# Designing a minibinder for a two-component response regulator

Our target is a two-component system response regulator from Thiotrichales.

Target sequence: MPDSLRFVIADDESHIRNLLEIMVSSIGYEVVGLAEDGKQALQMYTDLQPDVLLLDINMPNMSGVDVLHEVITMNPSAIVIMLTSLNSLDIVRQCLGGGAKQYILKDNSIDNMRTILEEAILKNITAELL

Starting binder sequence: STERAQRAARSLSFYLEQMSDEFLEEAIRIARARVEALEAQGPRAAKLLEQWEDTYEGLLIFREELRAQ

Folding the sequences together gives this model.
Amino acid sequence: MPDSLRFVIADDESHIRNLLEIMVSSIGYEVVGLAEDGKQALQMYTDLQPDVLLLDINMPNMSGVDVLHEVITMNPSAIVIMLTSLNSLDIVRQCLGGGAKQYILKDNSIDNMRTILEEAILKNITAELL
Amino acid sequence: STERAQRAARSLSFYLEQMSDEFLEEAIRIARARVEALEAQGPRAAKLLEQWEDTYEGLLIFREELRAQ
């Protein structure tokens, strides 16, 4: 696992966004920004230059899919991990085809979400550094 | 408020149902530290402080419900 990473978390539900911050902190990483809508997420990505963007799909003002497209256009190497409450694999495949590095289903327990996040970090961030 | 904390507990309950006791205690510690840090920032952090206070209290309610089982 990398020694330090900086995260932005984008989710429109405040208690879920806070729980996600707790999850990232429990792994030992820093959350540098919490966005409650897609426009904030894009602005924070630009201003804060995080190592990882955790990005919910369903947000007001600008959807997570649109944020993903903007972030990947700006930085093709961006590490974007999508958060989804949808069980549709088509949406997940669309996001991965659009440049997201991984997805996490929000219908998982927080322990399972943490495990998936740790695996995504090892797979994608370690490979990026090599 | 108690009502906001109850709503936070309900909103979190799905994600917390299969969590380990160890993680729940860590989550409570982290939430408390965030509240304390935001209190130190004064009035400019008031919205975020309220959200974190509700989250912290929601976690405490969830823990008490588990202990009552």

Every structure and binding outcome here is a computational prediction, not a laboratory measurement.

## The second helix and the loop before it

We begin with R34L, in the binder's second helix, where Arg34 forms a salt bridge with the target's Glu21. Set against the starting design, its predicted binding is far inferior. Leucine still touches Glu21 but cannot pair with its charge, which probably explains the loss. The starting sequence remains our working design.

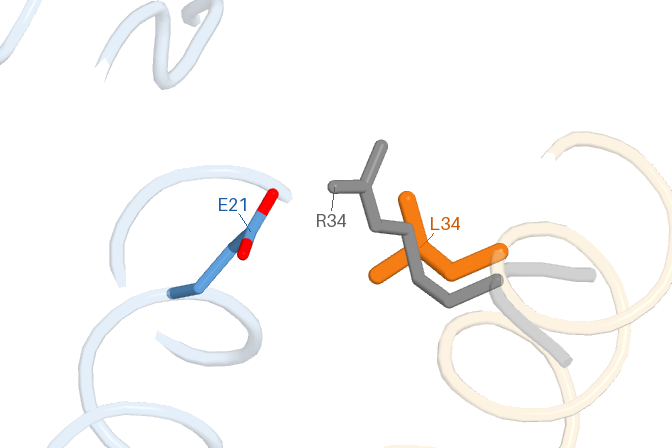
R34L beside the target's Glu21, with the old side chain gray, the new one orange and target residues blue. These views use one predicted model apiece and draw its polar contacts as dashes; a bond that most other predictions lack is treated as absent in the text.

Next comes S20R, in the binder's loop, where the backbone of Ser20 hydrogen-bonds to the target's Asp111. Under this edit, the modelled interface becomes much weaker. The backbone bond survives, but the binder's Phe23 loses contact with the target's Arg114. Serine often caps the start of a helix, and a long side chain may do that job poorly.

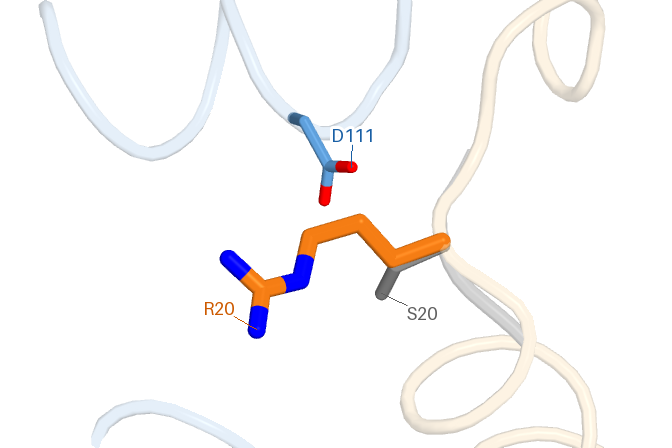
S20R with the target's Asp111.

Now take A27I, which enlarges a second-helix alanine resting against the target's Ile22. The predicted effect is stronger binding, and this becomes the working design. Isoleucine reaches the target's Leu19 as well as Ile22. That added hydrophobic contact may outweigh what the binder's Met19, Ser20 and Glu26 give up.

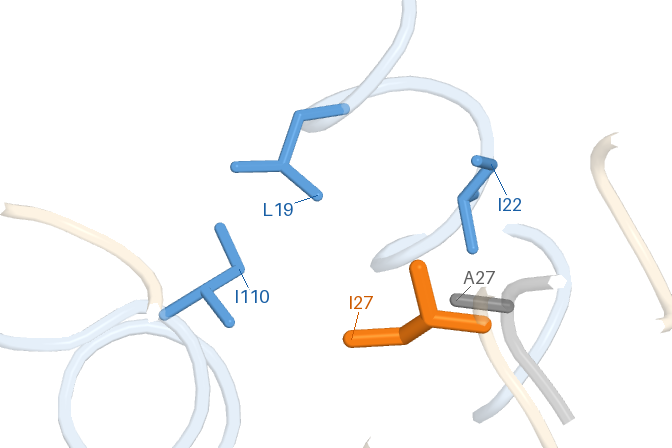
A27I among the target's Leu19, Ile22 and Ile110.

## The first and third helices

W52F takes us to the third helix. Trp52 lies against the target's Asn18, Glu21 and Ile22, and hydrogen-bonds to Asn18. The computed verdict is that the edit stabilizes binding, so we carry it forward.

Phenylalanine keeps those neighbors without the hydrogen bond. Elsewhere, the binder's Met19 regains the target's Ile110 and its Ala31 meets the target's Ile22, although its Ile27 leaves the target's Leu19. Perhaps the smaller ring lets the helices settle more comfortably.

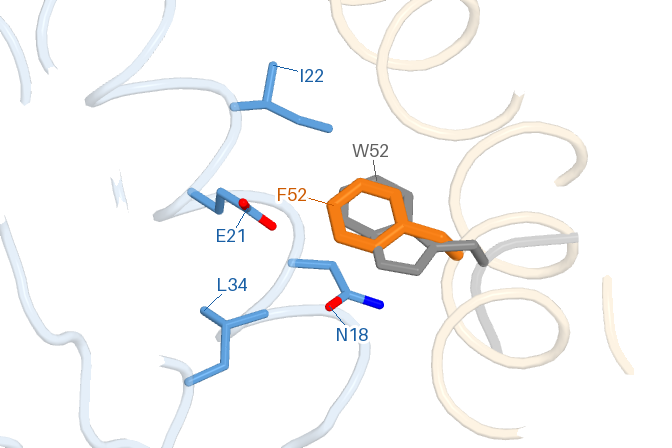
W52F with the target's Asn18, Glu21, Ile22 and Leu34.

In the first helix, A8K replaces an alanine that sits against the target's His15. Versus the working design, this is predicted to be a far weaker binder. Lysine still touches His15, but the binder's Leu12, Tyr15 and Leu16 all lose contacts, suggesting that the long, charged side chain unseats the helix.

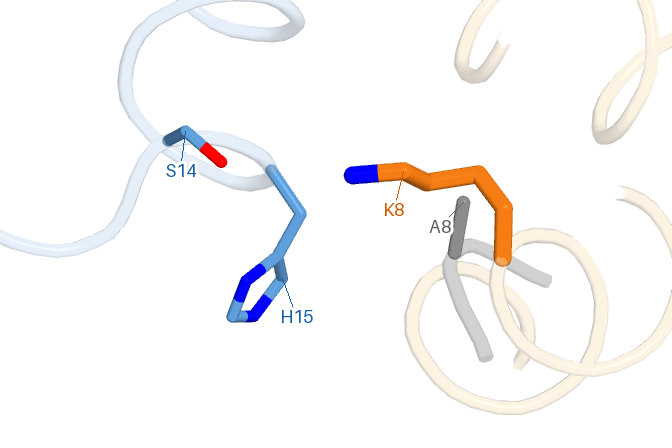
A8K beside the target's Ser14 and His15.

One turn along, S11A changes a serine that only grazes the target's His15 and Ile16. The modelled hold is neither firmer nor looser. Alanine rests against His15, apparently to little advantage, and we keep serine.

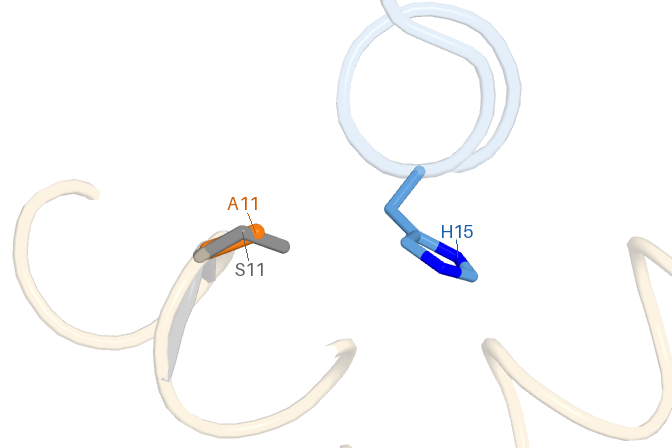
S11A with the target's His15.

Back in the third helix, L59Y replaces a leucine in marginal contact with the target's Ile22. Set against the working design, predicted binding is far inferior. No reliable bound arrangement emerges, so we have no new contacts to read. Tyrosine may simply be too bulky here.

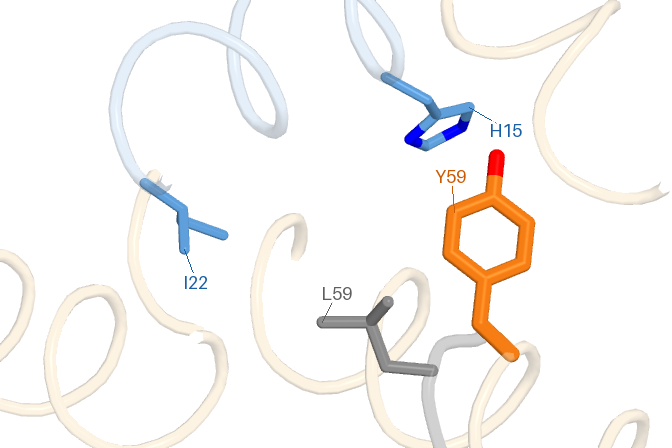
L59Y laid onto the earlier design's pose, with the target's His15 and Ile22.

## The charged rim and the hydrophobic center

E26A removes a second-helix glutamate that forms a salt bridge with the target's Arg114. Under this edit, the interface is expected to become much weaker. The binder cannot be placed with confidence. Losing the charge pair might contribute, but we cannot establish that as the cause.

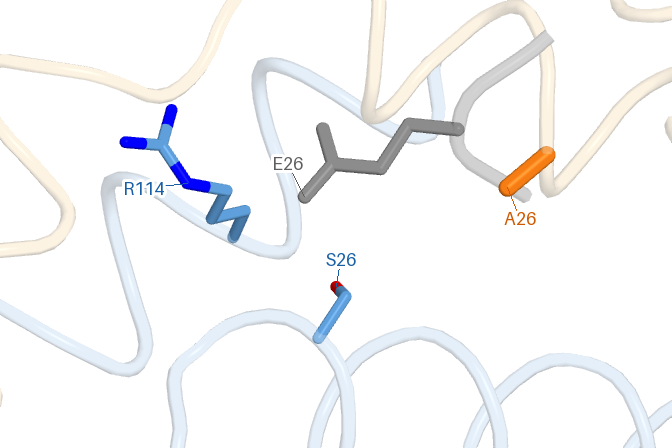
E26A with the target's Ser26 and Arg114.

E17K reverses a charge on the first helix, where Glu17 just brushes the target's Ser109. The predicted effect is essentially unchanged binding. Lysine stays equally peripheral, which may be why the charge matters so little. Glutamate stays.

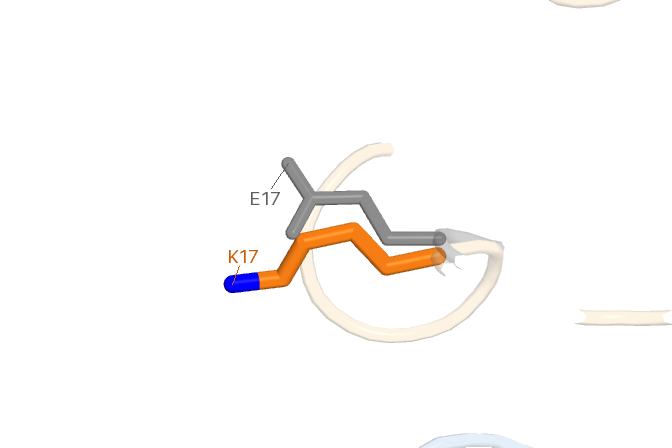
E17K, with no target residue close enough to draw.

Next door, L16Y replaces a leucine lying against the target's Leu19. The computed verdict is strongly destabilizing for binding. Tyrosine keeps that contact and some others appear, but the binder's Leu12 loses the target's Leu19, and its Thr55 loses a hydrogen bond to the target's His15. The larger ring plausibly shifts the fit across the interface.

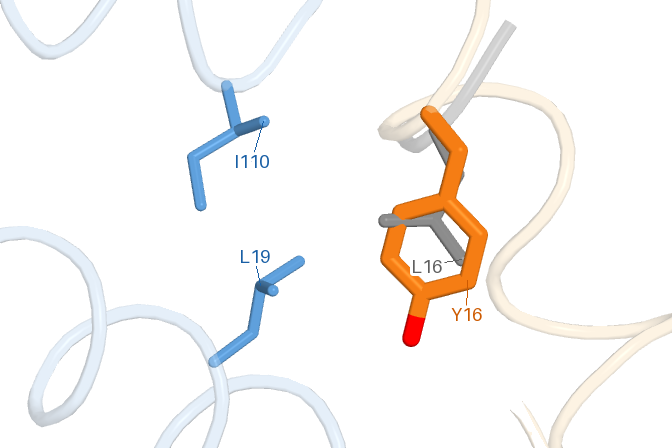
L16Y with the target's Leu19 and Ile110.

I27A restores the original alanine in the second helix, where Ile27 now touches only the target's Ile22. Versus the working design, this is predicted to be the stronger binder, and we adopt it.

Alanine hardly reaches Ile22, but the first helix rearranges its contacts. The binder's Leu12 gains the target's Ile16, and its Tyr15 regains a hydrogen bond to the backbone of the target's Lys106, while some other contacts go. Notice that isoleucine is favored alongside Trp52, and alanine alongside Phe52. The preferred size at one position seems to depend on the other, perhaps because both face the target's Ile22.

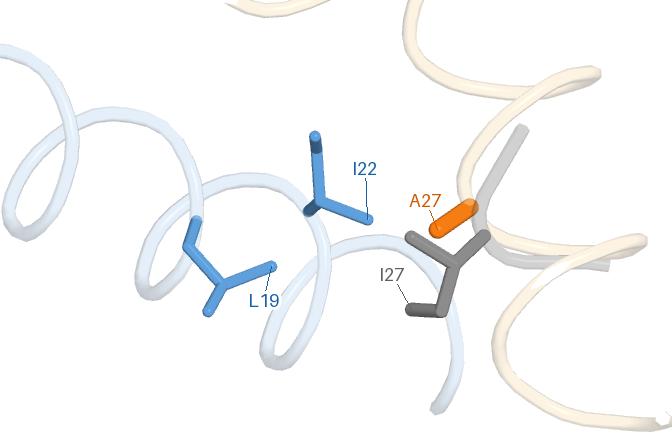
I27A beside the target's Leu19 and Ile22.

## The first helix and the adjoining loop

R7K exchanges one positive side chain for another at a first-helix position with no lasting target contact. The predicted hold is about as firm as before. Lysine finds no stable partner either, so we keep arginine.

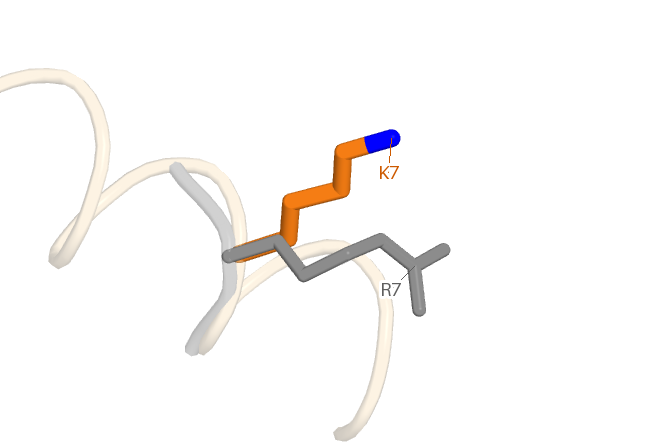
R7K, with no target residue near enough to show.

M19K puts a charge in the binder's loop, where Met19 rests on the target's Ile110. Set against the working design, modelled binding is far inferior. Lysine only skims the target's Ile110 and Asp111, and the binder's Ser20 loses its backbone hydrogen bond to Asp111. This spot probably needs a nonpolar partner.

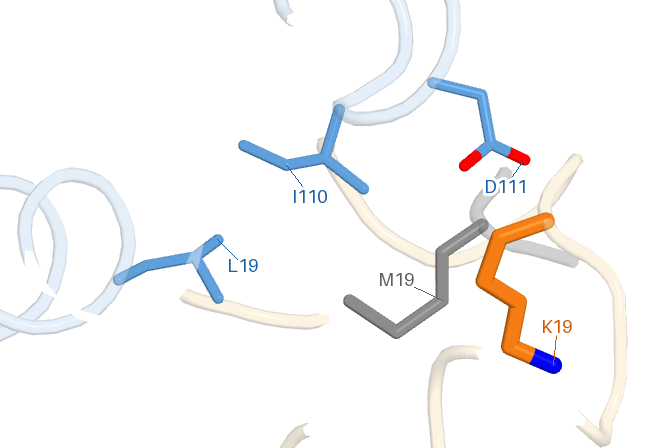
M19K with the target's Leu19, Ile110 and Asp111.

Now consider Y15A. From the first helix, Tyr15 contacts the target's Ile16, Leu19 and Lys106, and hydrogen-bonds to the Lys106 backbone. Under this edit, the predicted interface becomes much weaker. Alanine makes only a backbone-to-backbone hydrogen bond with the target's Ile110, presumably leaving the ring's space unfilled.

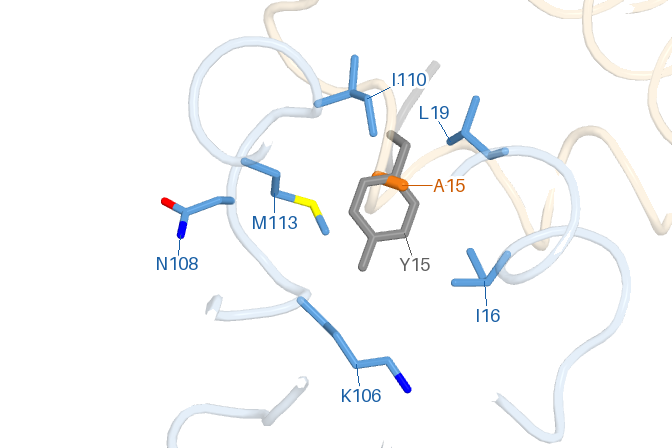
Y15A among the target's Ile16, Leu19, Lys106, Asn108, Ile110 and Met113.

S20Q returns us to the loop, where Ser20 now hydrogen-bonds to the target's Asp111 through both backbone and side chain. The predicted effect is far weaker binding. Glutamine retains only the backbone bond, and the binder's Phe23 loses the target's Met23. Together with the arginine design, this suggests that serine's short reach helps position the second helix.

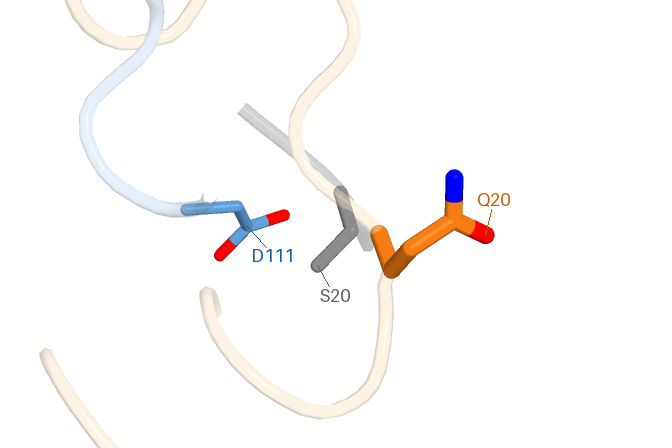
S20Q with the target's Asp111.

Y15E puts an acid in place of the ring that bridges the target's Ile16, Leu19 and Lys106. The computed verdict is destabilizing for binding. Glutamate still touches Ile16 and Leu19 but loses Lys106, hydrogen bond included. That remaining contact may explain why the setback is smaller than with alanine.

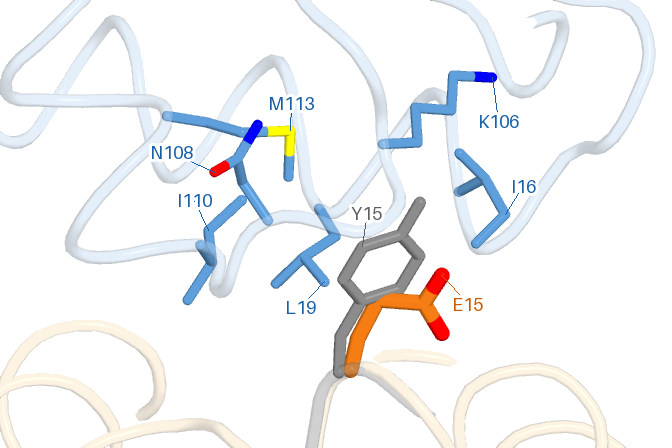
Y15E among the target's Ile16, Leu19, Lys106, Asn108, Ile110 and Met113.

## The edge of the second helix

E26S shortens the binder's Glu26, which currently touches the target's Ser26 and pairs with its Arg114. Versus the working design, we get a predicted binder of about equal strength, so glutamate stays.

Serine makes no lasting contact, but the binder's Glu22 takes over the salt bridge, despite coming near the target's like-charged Asp111. This may compensate. The contacts do not explain why alanine fares so differently, though that design also carries Ile27.

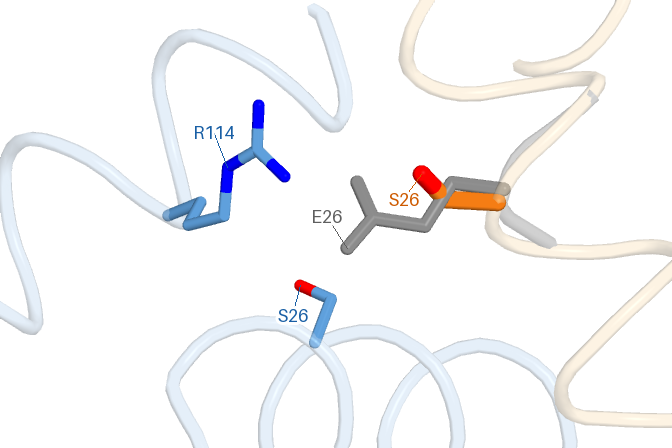
E26S with the target's Ser26 and Arg114.

Farther along the helix, A37S adds a hydroxyl where alanine has no consistent target contact. The modelled hold is neither firmer nor looser. Serine also stays clear of the target, and we keep alanine.

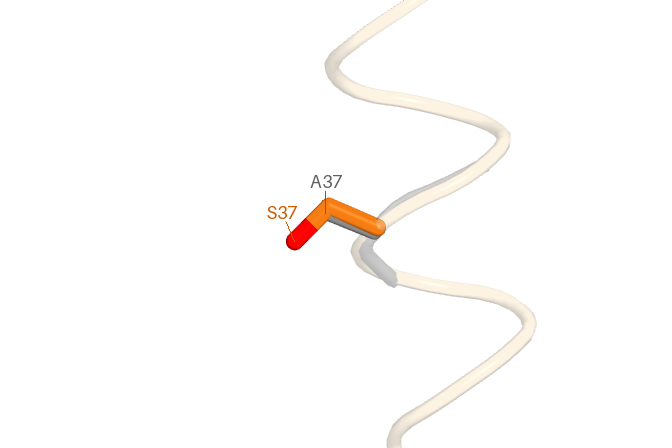
A37S, with no target residue close enough to draw.

## The interface as a whole

The best design overall is: STERAQRAARSLSFYLEQMSDEFLEEAIRIARARVEALEAQGPRAAKLLEQFEDTYEGLLIFREELRAQ

Because I27A undoes A27I, it differs from the start only by W52F, and that single edit gives far better predicted binding.

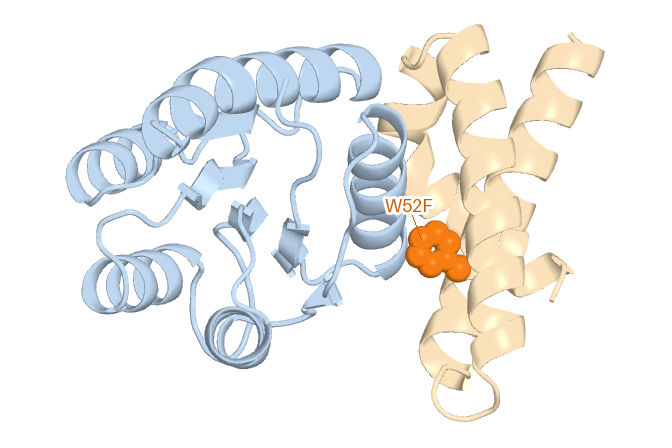
The whole final complex, with the target pale blue, the binder pale orange and the W52F side chain as orange spheres.

So what does this target want? The predictions favor nonpolar cover for its Ile16, Leu19, Ile22 and Ile110, supplied by the binder's Leu12, Tyr15, Met19, Phe23, Ile30 and Phe52. Among the residues tried, they favor tyrosine at 15, for its ring and hydrogen bond, and uncharged methionine at 19. At 52 they prefer phenylalanine to tryptophan, best paired with alanine at 27. The case for Leu12, Phe23 and Ile30 rests on contacts alone.

Around that center, they favor small residues at binder positions 8 and 20, alanine and serine respectively, and Arg34 opposite the target's Glu21. An acidic partner for the target's Arg114 also appears useful, though it need not come from position 26.

They disfavor long side chains at 8 and 20, tyrosine in place of Leu16 or Leu59, charge at 15 or 19, and alanine at 15 or 26. The edits tried at binder positions 7, 11, 17 and 37 make little predicted difference.